The target is a helix-turn-helix domain-containing protein from Eubacteriales.

Target sequence: MNDRIKELRSALGMNQTEFGKQIGIKQTTVAGYENGTRAPSDAVVLSICREFHVSEAWLRDGIEPMYVAMDDSDELNRIFEEIGASDDELIKAAIRVYWRLDEREKAAIGKLTSDLVAELDKKKNPGE

Starting nanobody, numbered sequentially along the chain: EVQLVESGGGLVQAGGSLRLSCVASGIDIKNDPMAWYRQPPGNERDWVATIPRGYGYYADSVKGRFTVSRDNAKNTLYLQMNSLEPEDTATYYCWDSKYDIWGQGTLVTVSS

Here is the predicted structure of the unmutated complex.
């Protein structure tokens, strides 16, 4: 486990002080974990996994993959950050236009989308 | 060949904004841990921000002002820098953790 804590910190490009700040522990404590003079508690292991989105099985036992899969809300936030940082003015304009629609206009788009999906599913599964 | 090329640096007044770009060639950065560092004149290289997947992690000195992101379609890492201060003056480098490679850097100068 101590080698994998160092591997994680190194992959993040952080020194021990910077790494410890992310999870609320001191540099000397991080150093102790990495050199094997201190063992992290279960609470610290879970904090590392939660903060850095790392698999507990990987951190404890070295079982791949290192990172857990992002959930849908985390992925959505990442996509919005990428869109905001991009120079794709078309997608930015599309988002603004949609968000400014009233409830009736959004409902119309929702109904059109649902009807399209249902129509395509009829063709895909004609002889159920 | 594998390389990282930074751009977008320049002179800006305090309180201003800049966006730095780091374009990768010869590798796909989609799932690589990527980071920004900066080296102030006459000082050591300091960690600024890391994006290992989709979450950004930040040094205290830049938290809330800087945002790291990537555009996978353009194979490009970004650093959006807002509310710039003279202390942000440095050469900014991007780094790919998987390949342990660095760009040549882009200079940011923030005047008071």
């Amino acid at each position: 486990m101590n080698d994998r804590i160092k591997e994680l910190r190194s992959a993040l490009g952080m020194n021990q002080t910077e790494f410890g700040k992310q999870i609320g522990i001191k540099q000397t404590t991080v150093a102790g974990y990495e050199n094997g003079t201190r063992a992290p508690s279960d609470a610290v292991v879970l904090s590392i996994c939660r903060e850095f989105h790392v698999s507990e099985a990987w951190l404890r036992d070295g079982i791949e993959p290192m990172y857990v899969a992002m959930d849908d809300s985390d992925e959505l936030n990442r996509i919005f950050e990428e869109i905001g940082a991009s120079d794709d003015e078309l997608i930015k304009a599309a988002i603004r236009v949609y968000w400014r629609l009233d409830e009736r206009e959004k409902a119309a788009i929702g109904k059109l989308t649902s009807d399209l999906v249902a129509e395509l599913d009829k063709k895909k599964n004609p002889g159920e | 060949e594998v390389q990282l090329v930074e751009s977008g640096g320049g002179l800006v007044q305090a309180g201003g904004s800049l966006r730095l770009s780091c374009v990768a060639s010869g590798i796909d950065i989609k799932n690589d841990p990527m980071a920004w560092y900066r080296q102030p004149p006459g000082n050591e290289r300091d960690w600024v921000a890391t994006i290992p997947r989709g979450y950004g992690y930040y040094a205290d000195s830049v938290k809330g002002r800087f945002t790291v992101s990537r555009d996978n379609a353009k194979n490009t890492l970004y650093l959006q820098m807002n509310s710039l201060e003279p202390e942000d003056t440095a050469t900014y480098y991007c780094w790919d953790s998987k390949y342990d490679i660095w760009g040549q850097g882009t200079l940011v100068t923030v005047s008071s």

Every structure and binding effect described here is computed, and none has been measured.

## Variant 1: positions 50, 53 and 54

Q: Does changing the nanobody's threonine 50 to tyrosine, arginine 53 to isoleucine and glycine 54 to aspartate give a stronger or weaker binder than the starting baseline?

A: A far weaker one, by prediction. In CDR2, Thr50 rests against target Leu12 and hydrogen-bonds to its backbone. Arg53 lies against target Tyr67 and bonds to the Val68 backbone, while Gly54 only grazes target Met70 and Arg78. The variant has no reliable docking position, and no single substitution can be blamed.

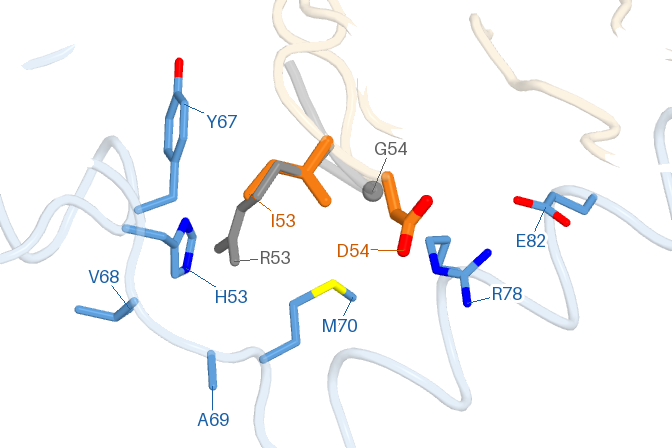
Arginine 53 to isoleucine and glycine 54 to aspartate, overlaid on the baseline near Tyr67, Val68 and Arg78, with old side chains gray, new ones orange and target residues blue. Only one of the repeated predictions is pictured each time, with dashes for its possible hydrogen bonds; some don't hold up in repeat predictions, and the text doesn't count them.

## Variant 2: position 97

Q: Only improved binders make the cut. Does serine 97 to arginine qualify?

A: It doesn't; predicted binding drops steeply. Ser97, in CDR3, sits against target Ala11 and hydrogen-bonds to its backbone. With arginine, the complex cannot be modelled with confidence. A small polar residue probably suits this close approach better than a long, charged one.

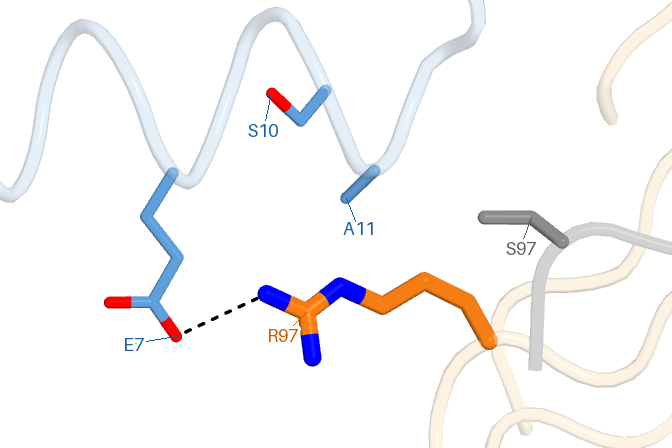
Serine 97 to arginine, beside target Glu7, Ser10 and Ala11.

## Variant 3: positions 55, 57 and 58

Q: Claim: tyrosine 55 to phenylalanine, tyrosine 57 to lysine and tyrosine 58 to valine together improve binding. Agree or disagree?

A: Disagree; predicted binding is much worse. In CDR2, Tyr55 presses against target His53 and Asp74 and hydrogen-bonds to Asp74. Tyr57 lies against target Met14, Glu51 and Phe52, bonding to His53 and the Glu51 backbone. Tyr58 just brushes target Gln22. No clear binding arrangement remains, plausibly because position 55 loses its hydroxyl and position 57 its ring.

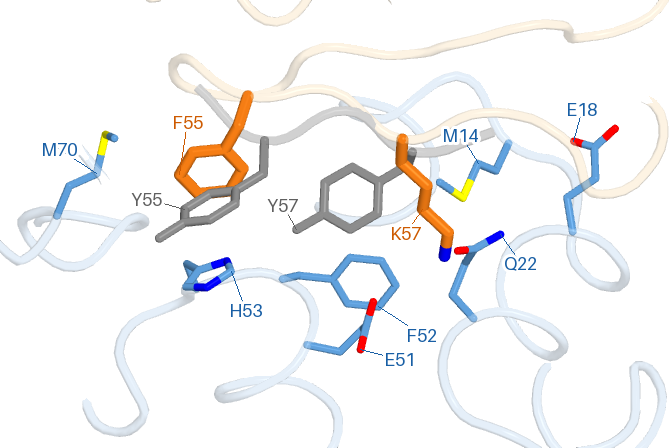
Tyrosine 55 to phenylalanine and tyrosine 57 to lysine, overlaid on the baseline near target Met14, Phe52 and His53.

## Variant 4: positions 53, 54 and 57

Q: What do arginine 53 to lysine, glycine 54 to alanine and tyrosine 57 to alanine do to binding?

A: They greatly reduce it in the prediction. Lysine keeps the charge at 53 and alanine adds only a methyl at 54, but Ala57 lacks the ring that meets target Met14 and Phe52. That loss is a likely, unisolated reason why the variant finds no dependable fit.

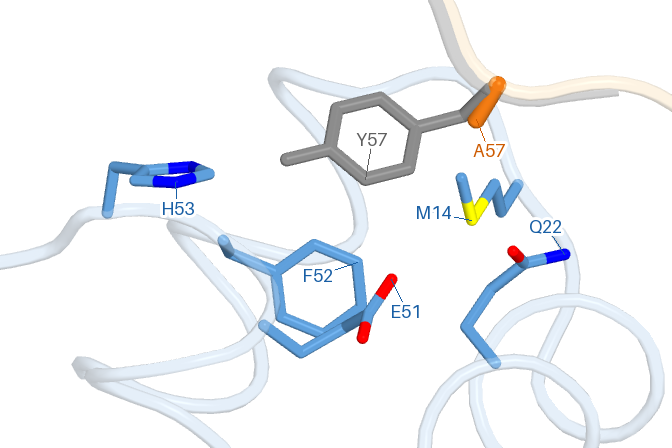
Tyrosine 57 to alanine, overlaid on the baseline near target Met14, Glu51 and Phe52.

## Variant 5: positions 33, 57 and 97

Q: With proline 33 to lysine, tyrosine 57 to glutamate and serine 97 to arginine, is the binder stronger or weaker?

A: Far weaker, as modelled. Pro33, in CDR1, lightly touches target Ala11 and Tyr67. Glutamate at 57 would put a negative charge near target Glu51 and the nonpolar Phe52. The variant's placement is unresolved, but Arg97 has that effect alone, so little is learned about the other two.

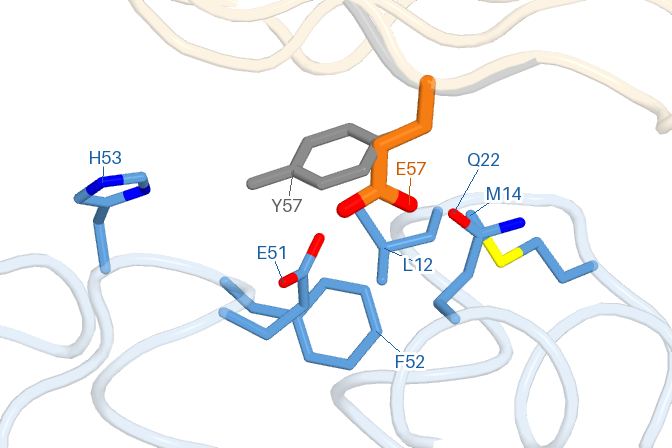
Tyrosine 57 to glutamate, overlaid on the baseline near target Met14, Glu51 and Phe52.

## Variant 6: position 95

Q: Does tryptophan 95 to leucine earn a place by improving binding?

A: It doesn't; computed binding falls sharply. Trp95, in CDR3, covers target Gly13, and with leucine no convincing complex forms. Glycine has no side chain and leaves backbone exposed, which a broad, flat ring probably covers better than a smaller aliphatic group.

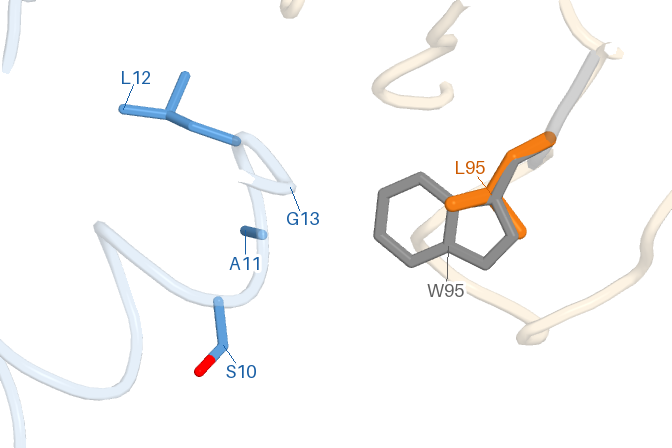
Tryptophan 95 to leucine, overlaid on the baseline near target Ala11, Leu12 and Gly13.

## Variant 7: position 50

Q: Claim: threonine 50 to isoleucine beats the baseline. Agree or disagree?

A: Disagree; it is predicted to bind worse, and its docking is uncertain. Isoleucine keeps threonine's branched shape but adds bulk and has no hydroxyl. The hydrogen bond to the target's Leu12 backbone appears to be worth more than extra hydrophobic surface.

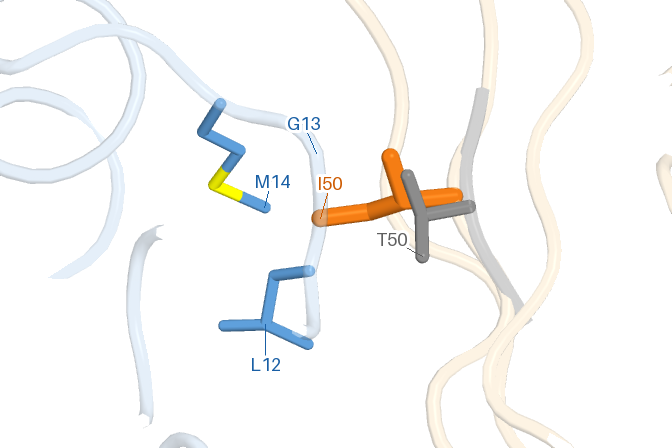
Threonine 50 to isoleucine, overlaid on the baseline near target Leu12, Gly13 and Met14.

## Variant 8: positions 30, 34 and 53

Q: How do lysine 30 to aspartate, methionine 34 to glutamine and arginine 53 to asparagine affect binding?

A: They enhance predicted binding, and all three enter the baseline. CDR1 positions 30 and 34 have no lasting target contact before or after. Asn53 keeps both the Tyr67 contact and the bond to the target's Val68 backbone, so neither needs a long, positive side chain. The nanobody's Pro33 also settles against target Ala11. The gain cannot be assigned to one substitution.

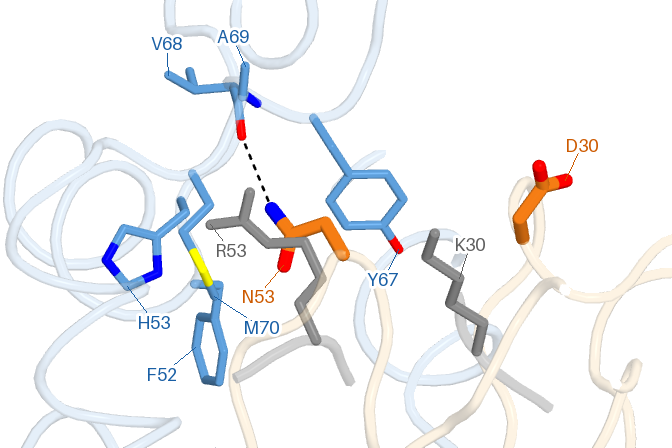
Arginine 53 to asparagine and lysine 30 to aspartate, with target His53, Tyr67 and Val68.

## Variant 9: position 31

Q: Is the asparagine 31 to aspartate variant stronger or weaker than the new baseline?

A: Neither; predicted binding is about equal, so the substitution is not kept here. Neither side chain makes steady contact with the target, which may be why this CDR1 position tolerates an added charge.

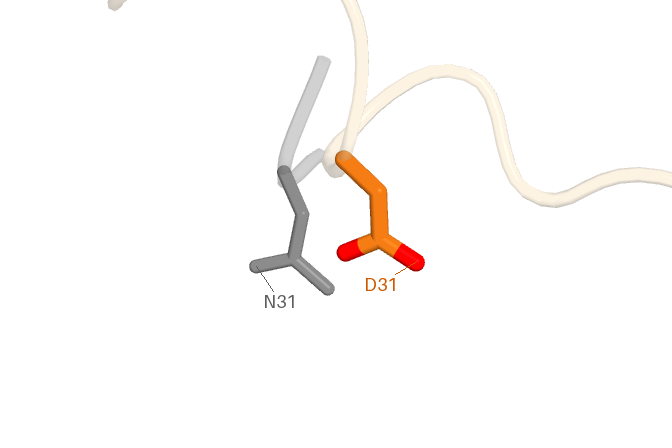
Asparagine 31 to aspartate, with no target residue near enough to draw.

## Variant 10: position 97

Q: On the current baseline, does serine 97 to arginine qualify as an improvement?

A: It doesn't; predicted binding goes down. Ser97 touches target Ala11, whereas Arg97 also reaches Ser10 and bonds to its backbone. Elsewhere, the nanobody's Arg19 gains a hold on target Ala85, and Tyr57 on Leu12. However, Tyr37 no longer presses on target Gly13, Pro52 leaves target Tyr67, and Asn53 loses its Val68 bond. Arginine seems to win local contacts by disturbing the wider fit.

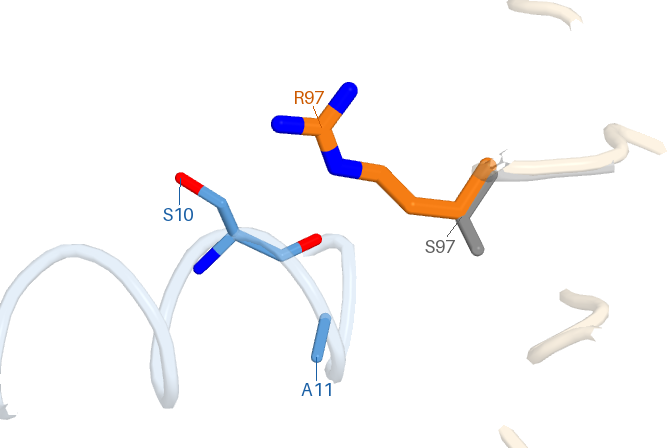
Serine 97 to arginine near target Ser10 and Ala11, with the old binder overlaid on the new pose.

## Variant 11: positions 50, 58 and 95

Q: Claim: threonine 50 to valine, tyrosine 58 to threonine and tryptophan 95 to methionine make a better binder. Agree or disagree?

A: Disagree; modelled binding is far worse, with no trustworthy placement. Valine lacks the hydroxyl for bonding to target Leu12, and methionine lacks the ring now covering target Ala11 and Gly13. Both echo earlier single substitutions. Tyr58 bonds to target Gln22 through its own backbone, so its side chain's role is unclear.

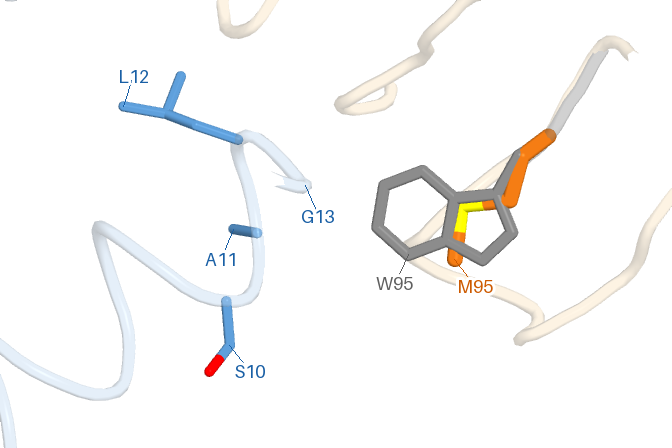
Tryptophan 95 to methionine, overlaid on the baseline near target Ala11 and Gly13.

## Variant 12: position 100

Q: What is the binding consequence of aspartate 100 to asparagine?

A: Enhanced binding is predicted, and Asn100 joins the baseline. This CDR3 position has no steady target contact in either form, so contacts do not explain the gain. Removing a negative charge might help against an acidic target, but that is conjecture.

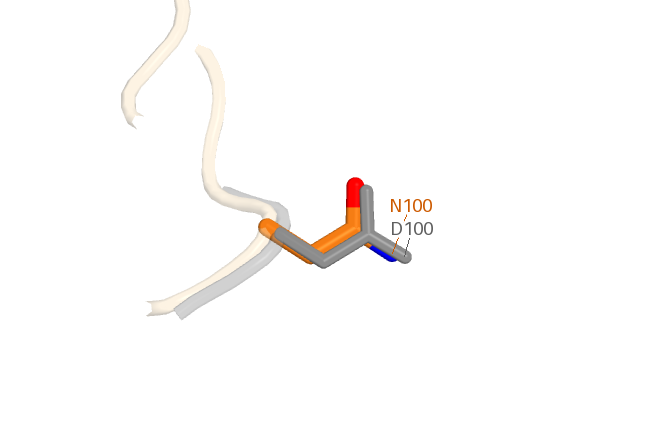
Aspartate 100 to asparagine, with no target residue close enough to show.

## Variant 13: positions 51, 56 and 58

Q: Do isoleucine 51 to valine, glycine 56 to alanine and tyrosine 58 to glutamate give a stronger or weaker binder?

A: A much weaker one, as computed. All three original CDR2 residues skim target Arg78. Ala56 now presses on it, Val51 loses touch, and Glu58 only brushes target Gln22. In the framework, Asp60 loses its salt bridge to target Lys21, and Gln80 its contact with target Ala85. Losses this far apart suggest that the nanobody shifts.

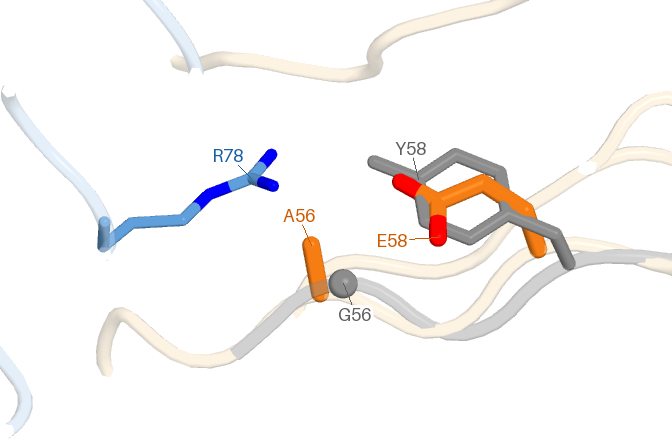
Tyrosine 58 to glutamate and glycine 56 to alanine, with target Arg78.

## Variant 14: positions 53, 57 and 97

Q: Do asparagine 53 to glutamate, tyrosine 57 to serine and serine 97 to arginine make the cut?

A: They don't; predicted binding falls a long way, and no binding mode stands out. In this baseline, Asn53 bonds to the backbones of target His53 and Val68. Glutamate's side chain cannot donate such bonds, serine cannot replace the ring against target Met14 and Phe52, and Arg97 is already unfavorable alone. Any of these may contribute.

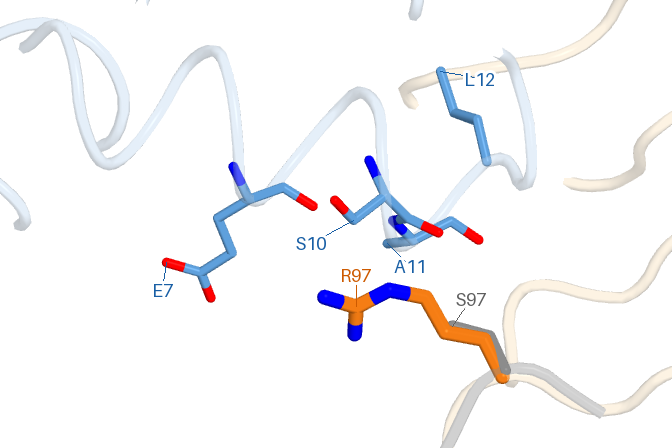
Serine 97 to arginine, overlaid on the baseline near target Ser10, Ala11 and Leu12.

## Variant 15: position 55

Q: Claim: tyrosine 55 to threonine improves on the baseline. Agree or disagree?

A: Disagree; it is expected to bind far worse. Tyr55 lies against target His53, Met70 and Asp74 and hydrogen-bonds to Asp74. With threonine, the nanobody has no well-defined position. The hydroxyl survives, but probably on too short a side chain to reach Asp74 or replace the ring's packing.

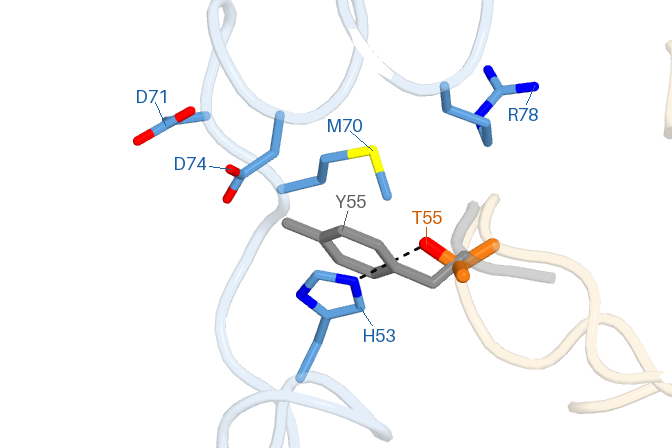
Tyrosine 55 to threonine, near target His53, Met70 and Asp74.

## Variant 16: positions 31 and 52

Q: What do asparagine 31 to aspartate and proline 52 to alanine mean for binding?

A: Predicted binding improves, and both are carried forward. Position 31 still makes no steady contact. Pro52 rests on target Leu12 and Tyr67, whereas Ala52 only grazes Leu12. The nanobody's Pro33 now meets Leu12, and Tyr57 loses its packing against target Glu51. Asp31 was neutral on an earlier baseline, so Ala52 is the likelier cause, perhaps by letting CDR2 relax, though it is never tested alone.

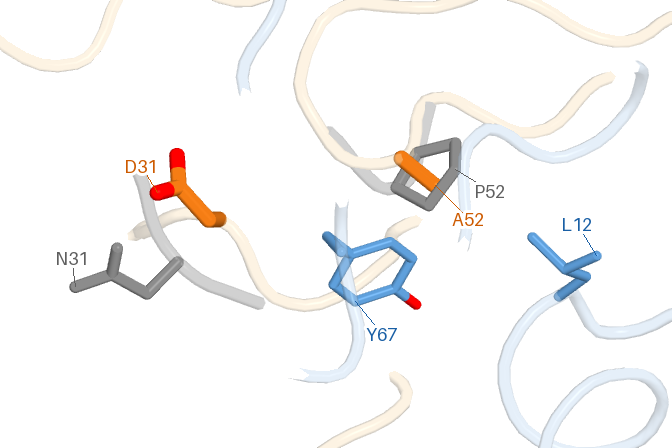
Proline 52 to alanine and asparagine 31 to aspartate, with target Leu12 and Tyr67.

## Variant 17: positions 54, 55 and 57

Q: Is a variant with glycine 54 to arginine, tyrosine 55 to glutamate and tyrosine 57 to histidine stronger or weaker?

A: Far weaker in the prediction, with no credible docked structure. Arg54 would bring a positive charge near target Arg78, and Glu55 a negative one near target Asp74. His57 offers Met14 and Phe52 a smaller, more polar ring. Repulsion and lost packing are both plausible causes.

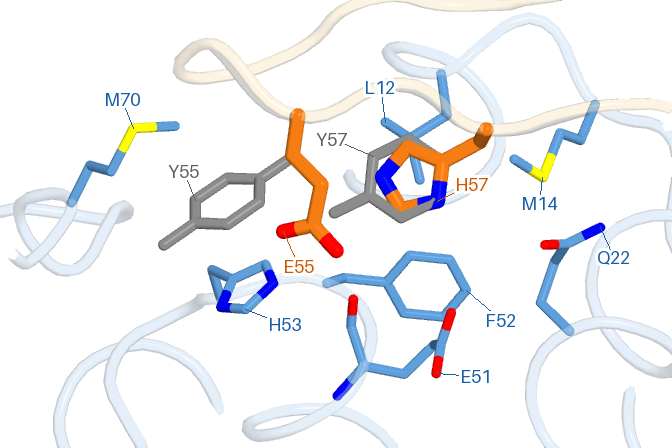
Tyrosine 57 to histidine and tyrosine 55 to glutamate, overlaid on the baseline near target Met14, Phe52 and His53.

## What the target wants

The best design is variant 16, predicted to bind far better than the start and with a confidently modelled interface. It carries Asp30, Asp31, Gln34, Ala52, Asn53 and Asn100.

Final sequence: EVQLVESGGGLVQAGGSLRLSCVASGIDIDDDPQAWYRQPPGNERDWVATIANGYGYYADSVKGRFTVSRDNAKNTLYLQMNSLEPEDTATYYCWDSKYNIWGQGTLVTVSS

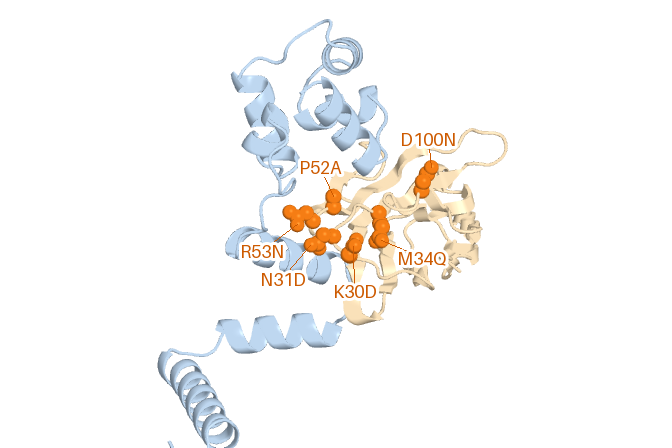
The final complex, with the target pale blue, the nanobody pale orange and side chains that differ from the start as orange spheres.

Along target Ala11, Leu12 and Gly13, the predictions favor flat rings and small polar residues: the nanobody's Trp95 and Tyr37 over Gly13, Thr50 bonding to the Leu12 backbone, and a compact Ser97 beside Ala11. Pro33 adds nonpolar contact.

In CDR2, they favor Tyr55 reaching target Asp74 and Tyr57 against target Met14 and Phe52, although position 57 is only ever changed alongside others. Asparagine at 53 suffices to engage target Tyr67 and Val68, and alanine is accepted at 52.

The framework contributes too, with Trp47 on target Met14 and Glu18, Asp60 paired with target Lys21, and Thr67, Ser69, Gln80 and Asn82 around target Glu82 and Ala85. These positions are not varied.

The predictions argue against larger or nonpolar residues at 50, aliphatic ones at 95, arginine at 97 and giving up either tyrosine at 55 or 57. The modelled gains come from leaving those anchors intact while changing their neighbors and positions that do not touch the target.